Researcher: The target is the biopolymer transporter ExbD from Bacteroidota.

Target sequence: MTILLGKNEQAAYYMGEMEKAMLQVCNLSELEKRVAESKLAVARAHANRPEKFMIVIIKPTKAATYKDFIDVIDEMKIADVKSYAIDDENISAKESAFMSAKGL

Starting minibinder: NLPPATEEQSREAARAAIERYVRENGHGEGESFEEYADRHGLEAFRAFKAELRRRGYRPQSFALRVFREVVEEMIEAARQQ

This is the structural model for those sequences.
């Protein structure tokens, strides 16, 4: 799962590879539910391999605030996301275009 | 190519980068240090990683934890003023 942090307490997210992804928008207040839903979907896809778990990539854009970024990192711990990474250096052209088009 | 940063090297770079950022960008009158950190913390975090690389070290997975600890220390110090 990839989460792009934007302005106004909003985010975009997608599952899987960026080239095939359909990016969706939510408020940060809704993000806990979206993470939980995606975690369950990944667990279902790997039902007989419990060591396989969701990886979350968090991409704060230049529009994101530090507080929103830290809140999302803390949310990974609350939701018991086993593996997450921060990537503020590799935001793709497709990701940037989506964020811009949505005013994020 | 760059050797991995230690926690101590990361802490030193974080403090230096935050102090430099505040000197160069100022602090608004009437703005709490918490508000300042919210507006500038991500830029300062990027500057910290750039400072580590300038010092010849590769930022590690613990970089954000170290940066956050330094920011919290500086906010607490400011509150005691």
């Amino acid at each position: 799962m990839t989460i792009l942090l934007g302005k106004n307490e909003q985010a975009a997210y997608y599952m899987g590879e960026m080239e095939k992804a359909m990016l969706q928008v939510c408020n940060l207040s809704e993000l806990e539910k979206r993470v939980a839903e995606s975690k369950l979907a990944v667990a279902r896809a790997h039902a007989n391999r419990p060591e396989k778990f969701m990886i979350v990539i968090i991409k704060p854009t230049k529009a994101a605030t530090y507080k929103d970024f830290i809140d999302v990192i803390d949310e990974m711990k609350i939701a018991d996301v086993k593996s997450y990474a921060i990537d503020d250096e590799n935001i793709s052209a497709k990701e940037s275009a989506f964020m811009s088009a949505k005013g994020l | 190519n760059l050797p991995p940063a230690t926690e101590e090297q990361s802490r030193e770079a974080a403090r230096a980068a935050i102090e430099r950022y505040v000197r160069e960008n100022g602090h608004g009158e009437g703005e709490s240090f918490e508000e300042y950190a919210d507006r500038h913390g991500l830029e300062a975090f990027r500057a910290f990683k750039a400072e580590l690389r300038r010092r010849g070290y590769r930022p590690q997975s613990f970089a954000l934890r170290v940066f956050r600890e330094v920011v919290e220390e500086m906010i607490e110090a400011a509150r005691q003023q």

Modeller: All structures and effects here are computed predictions, and none has been confirmed by experiment.

Researcher: What happens with D to E at binder position 38, L to F at 42 and F to W at 45?

Modeller: Predicted affinity falls sharply, and no reliable binding arrangement emerges. In the starting binder's second helix, D38 hydrogen-bonds to the backbone of target Y66 and K67, L42 nestles against target P60, A64, Y66 and F69, and F45 has no lasting contact. All three side chains grow, so crowding is plausible, but none can be singled out.

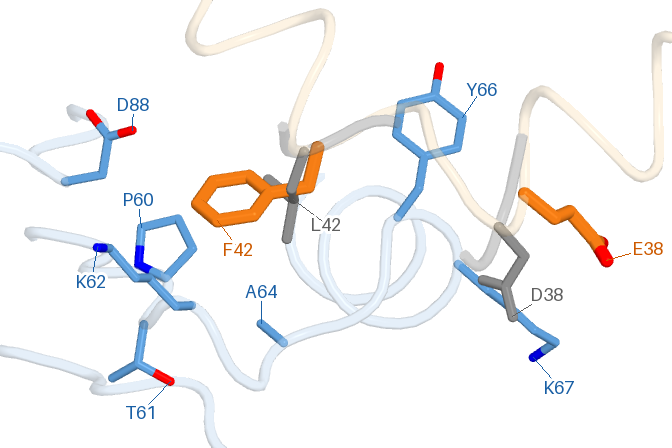
L to F at 42 and D to E at 38 near target P60, A64, Y66 and K67, with old side chains gray, new ones orange and target residues blue. Each close-up shows one of several predicted models, with close polar atoms joined by dashes; the text goes by what most predictions agree on, which may be fewer bonds.

Researcher: And D to L at 38, R to K at 53 and R to N at 68?

Modeller: This ranks far worse than the start, with no trustworthy placement. Besides altering the hydrogen-bonding residue at 38, it changes the partners of two target acids: binder R53 forms a salt bridge with E89, and R68, in the third helix, with D74. Lysine keeps its charge, but asparagine is short and neutral, which may contribute.

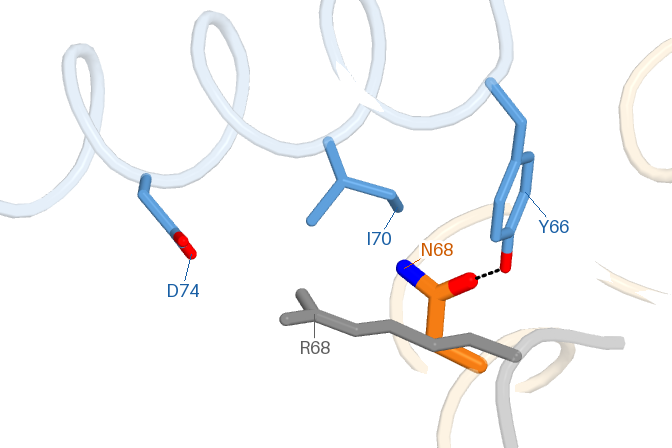
R to N at 68, with target Y66, I70 and D74.

Researcher: What about L to V at 42, F to W at 45 and L to F at 64?

Modeller: The modelled interface improves, making this the reference. V42 gives up target Y66 but keeps P60, A64 and F69. W45 reaches target F69 and hydrogen-bonds to D88, which phenylalanine's ring cannot do. F64 keeps leucine's hydrophobic partners, target F69, I70, I73 and I86, and adds Y66. Binder V71 also meets that tyrosine, while R46 loses a hydrogen bond to the target P60 backbone. The smaller valine may make room for the larger rings, though the credit cannot be divided.

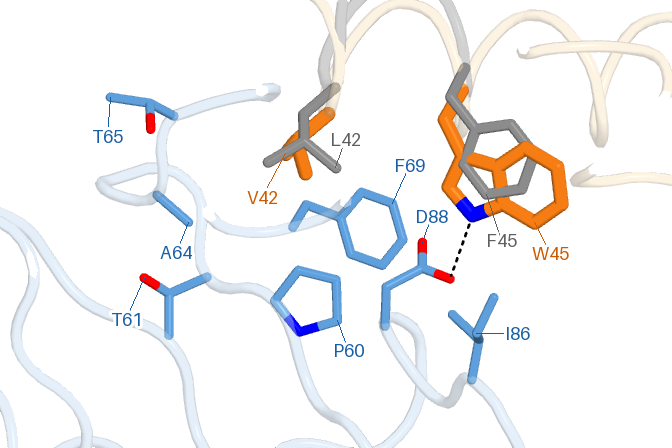
L to V at 42 and F to W at 45, with target P60, A64, F69 and D88.

Researcher: Suppose F goes back to L at 64, with R to A at 68?

Modeller: The modelled interaction gets weaker. L64 no longer reaches target Y66 or I86, and A68 loses arginine's contact with target I70 and its salt bridge to D74. Binder W45 also loses its hydrogen bond. Either substitution could be responsible.

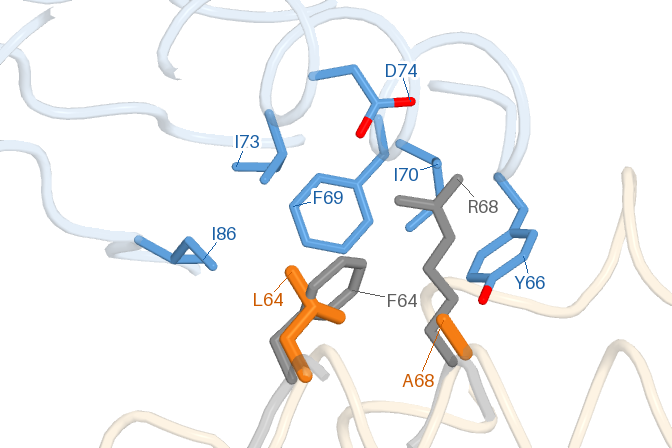
F to L at 64 and R to A at 68, with target Y66, I70, D74 and I86.

Researcher: How do A to S at 37 and D to S at 38 fare?

Modeller: They are predicted to be deleterious. Position 37 only grazes target Y66 either way. S38 keeps the main-chain hydrogen bond to Y66, but loses aspartate's contact with target T65 and its bond to the K67 backbone. Serine may be too short for that job.

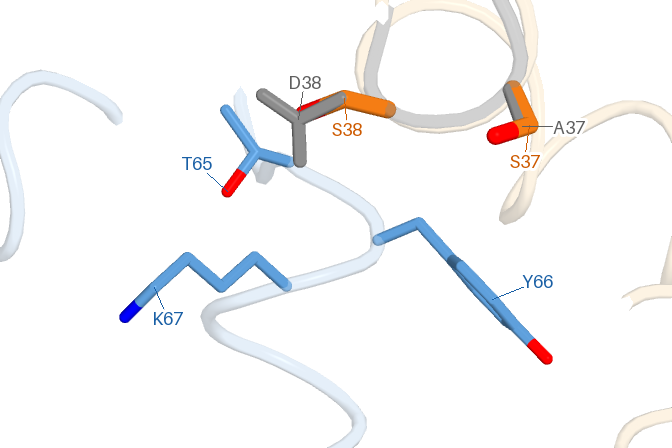
D to S at 38 and A to S at 37, with target T65, Y66 and K67.

Researcher: And V to W at 42 with R to F at 46?

Modeller: The design ranks far worse, and its pose is uncertain. Tryptophan is much bulkier than the valine lying against target P60, A64 and F69. Phenylalanine cannot reproduce arginine's salt bridge and hydrogen bond with target D88. Both are plausible liabilities.

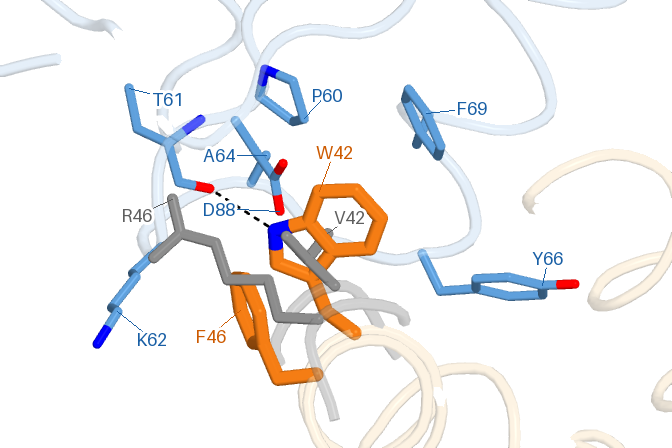
V to W at 42 and R to F at 46, with target P60, A64, F69 and D88.

Researcher: What does D to N at 38 do, alongside V to M at 71?

Modeller: Predicted affinity rises, and this becomes the reference. N38 retains aspartate's contacts and adds a hydrogen bond to the target Y66 backbone, perhaps because an amide can donate as well as accept. M71 rests against Y66 as valine does, while binder F64 loses touch with it. The extra bond is a possible explanation, but methionine may contribute too.

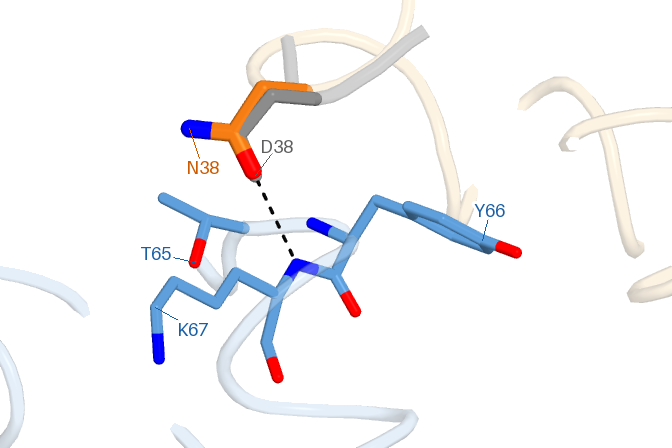
D to N at 38, with target T65, Y66 and K67.

Researcher: What about H to N at 40 and A to L at 44?

Modeller: The pair is predicted to be beneficial and joins the reference. Both sit in the second helix without steady target contact, before or after, so the contacts do not explain the gain.

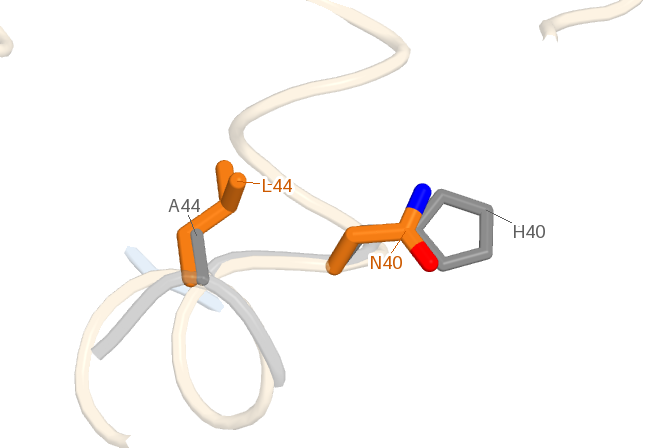
H to N at 40 and A to L at 44, with no target residue close enough to draw.

Researcher: And R to V at 68 with M to F at 71?

Modeller: The modelled interface deteriorates markedly. F71 still lies against target Y66, but V68 only brushes Y66 and I70 and cannot pair with D74. Losing arginine is a likely cost, although the rigid ring at 71 could add to it.

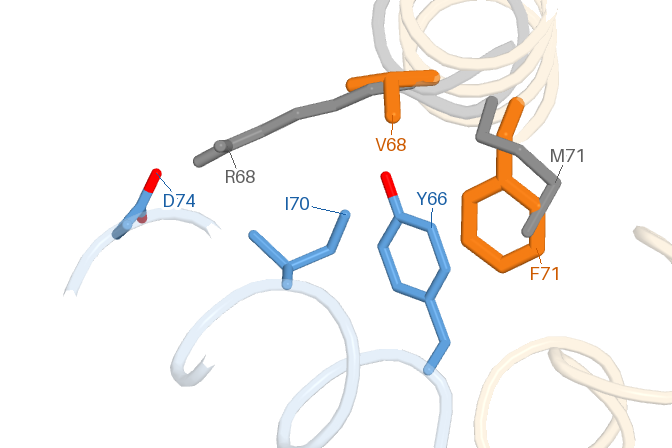
R to V at 68 and M to F at 71, with target Y66, I70 and D74.

Researcher: What does R to G at 68 do alone?

Modeller: Predicted affinity falls. The contact with target I70 and the bridge to D74 vanish, and binder E72 slips off target Y66. This isolates position 68 and suggests that arginine's long stem and charged tip are useful, though glycine may also loosen the helix.

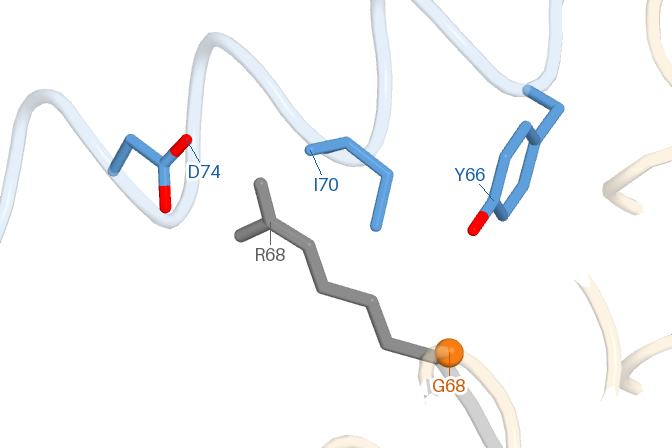
R to G at 68, with target Y66, I70 and D74.

Researcher: And P to I at 3?

Modeller: It ranks better and is carried into the reference. Neither residue makes lasting target contact from this loop near the binder's N terminus, so the interface offers no explanation.

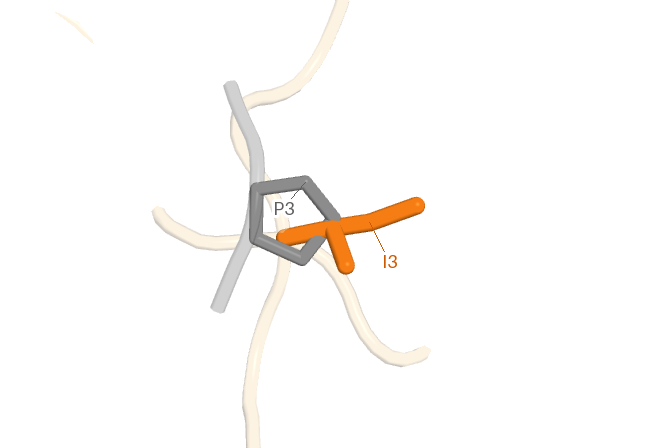
P to I at 3, with no target residue close enough to draw.

Researcher: How about N to E at 38, R to E at 39 and R to H at 68?

Modeller: The modelled interaction weakens. E38 lacks asparagine's extra bond to the target Y66 backbone, and H68 keeps target I70 but loses the D74 salt bridge. Position 39 is marginal before and after. Binder V42 and F67 also lose contact with target A64 and Y66 respectively, while R46 settles against target D88. The cost may be spread over several sites.

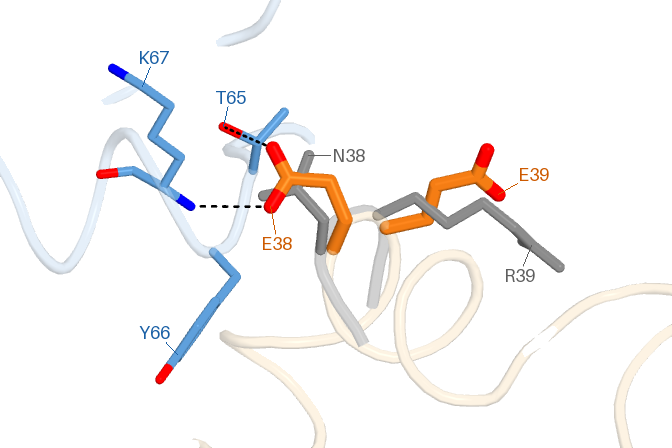
N to E at 38 and R to E at 39, with target T65, Y66 and K67.

Researcher: What about V to W at 42 by itself?

Modeller: That is predicted to be strongly deleterious. In this reference valine fits against target P60, T61, K62 and A64, whereas tryptophan keeps only P60 and K62. Binder E43 loses target K62, W45 loses target I86, and R68 ends up near the like charge of target K77. The large ring probably pushes the binder out of position.

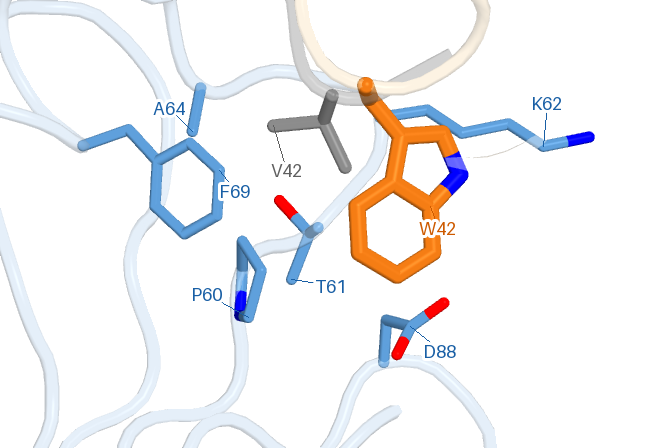
V to W at 42, with target P60, T61, K62 and A64.

Researcher: And G to I at 41 with E to L at 72?

Modeller: Predicted affinity drops steeply, with no dependable pose. G41 just skims target Y66, so a branched side chain may not fit. E72 lies against that tyrosine and hydrogen-bonds to it, a bond leucine's side chain cannot make. Their effects cannot be separated.

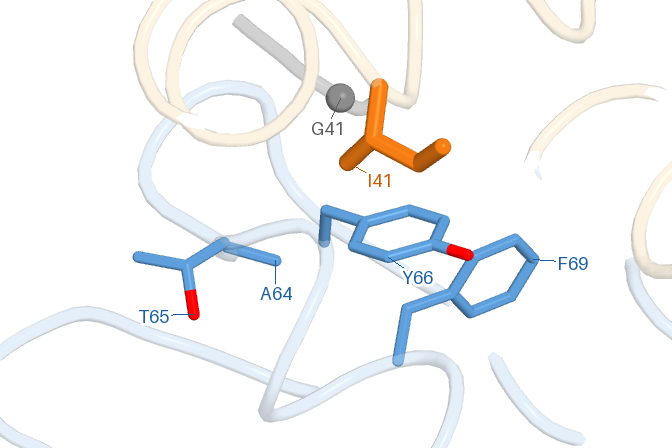
G to I at 41, with target A64, T65, Y66 and F69.

Researcher: What happens with E to M at 43 and R to K at 46?

Modeller: The pair is predicted to be neutral, so the reference stands. M43 touches target K62 as glutamate does, and K46 preserves the salt bridge and the bond to the backbone of target D88. Similar contacts fit the similar result.

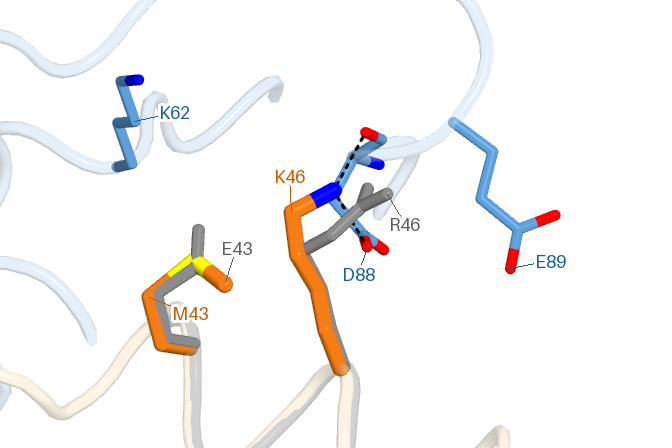
R to K at 46 and E to M at 43, with target K62, D88 and E89.

Researcher: And N to V at 38 with R to I at 68?

Modeller: This ranks far worse and yields no credible complex. Neither hydrophobic side chain can replace asparagine's hydrogen bonds to the target Y66 and K67 backbone or arginine's bridge to D74, which plausibly removes anchors from both helices.

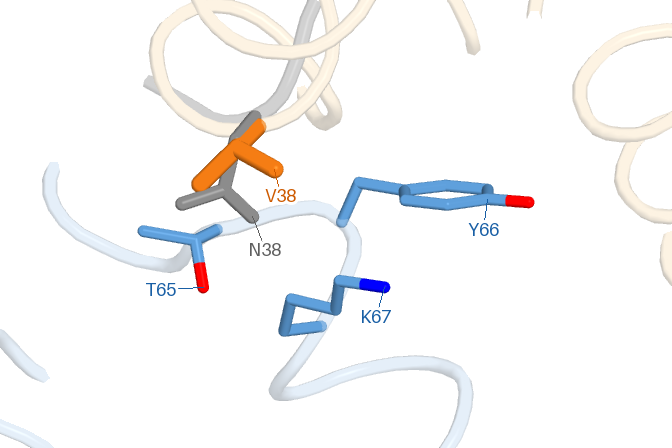
N to V at 38, with target T65, Y66 and K67.

Researcher: What about E to D at 43 with R to K at 46?

Modeller: The modelled interaction is about unchanged, and the reference stays. The shorter D43 hardly reaches target K62. K46 lies against target D88 and bonds to its backbone, but forms no salt bridge, suggesting that this bridge is dispensable here.

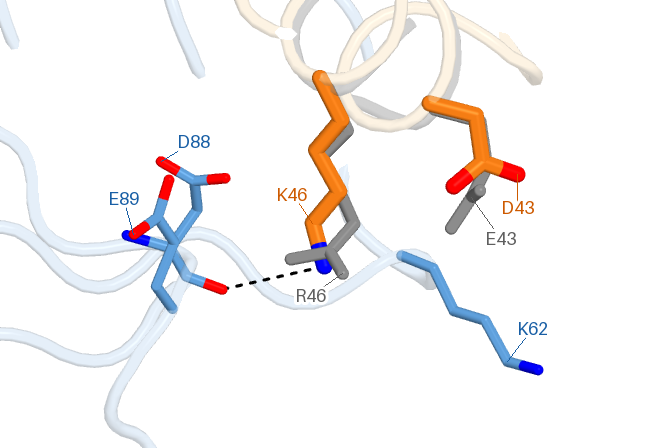
R to K at 46 and E to D at 43, with target K62, D88 and E89.

Researcher: Which design is best overall?

Modeller: The current reference, which ranks far better than the start and has a confidently predicted interface. It carries I3, N38, N40, V42, L44, W45, F64 and M71.

Final sequence: NLIPATEEQSREAARAAIERYVRENGHGEGESFEEYANRNGVELWRAFKAELRRRGYRPQSFAFRVFREVMEEMIEAARQQ

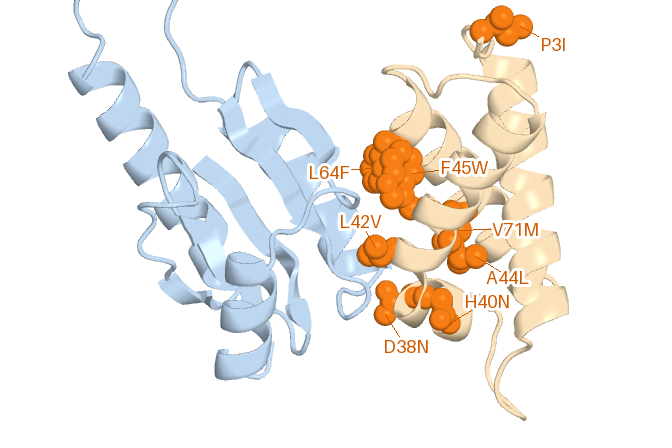
The final complex, with the target pale blue, the binder pale orange and side chains differing from the start as orange spheres.

Researcher: What does this target want from a binder?

Modeller: The predictions favor hydrophobic cover over target F69, I70, I73 and I86, supplied by binder W45 and F64, with a compact residue such as valine at 42 against target P60 to A64. Around target Y66, they favor asparagine at 38 for backbone hydrogen bonds, with binder F67, M71 and E72 against the tyrosine. Much of this support comes from combined substitutions.

Positive side chains meet the target's acids. Arginine is favored at 68, spanning target I70 and D74, while 46 appears to accept arginine or lysine beside target D88. Binder K49 and R53 pair with target E89, though neither is tested alone. Position 43 looks tolerant.

The clearest things to avoid are tryptophan at 42 and giving up arginine at 68. Hydrophobic replacements at 38, 41, 46 and 72 also accompany large predicted losses, but only in combination with other changes.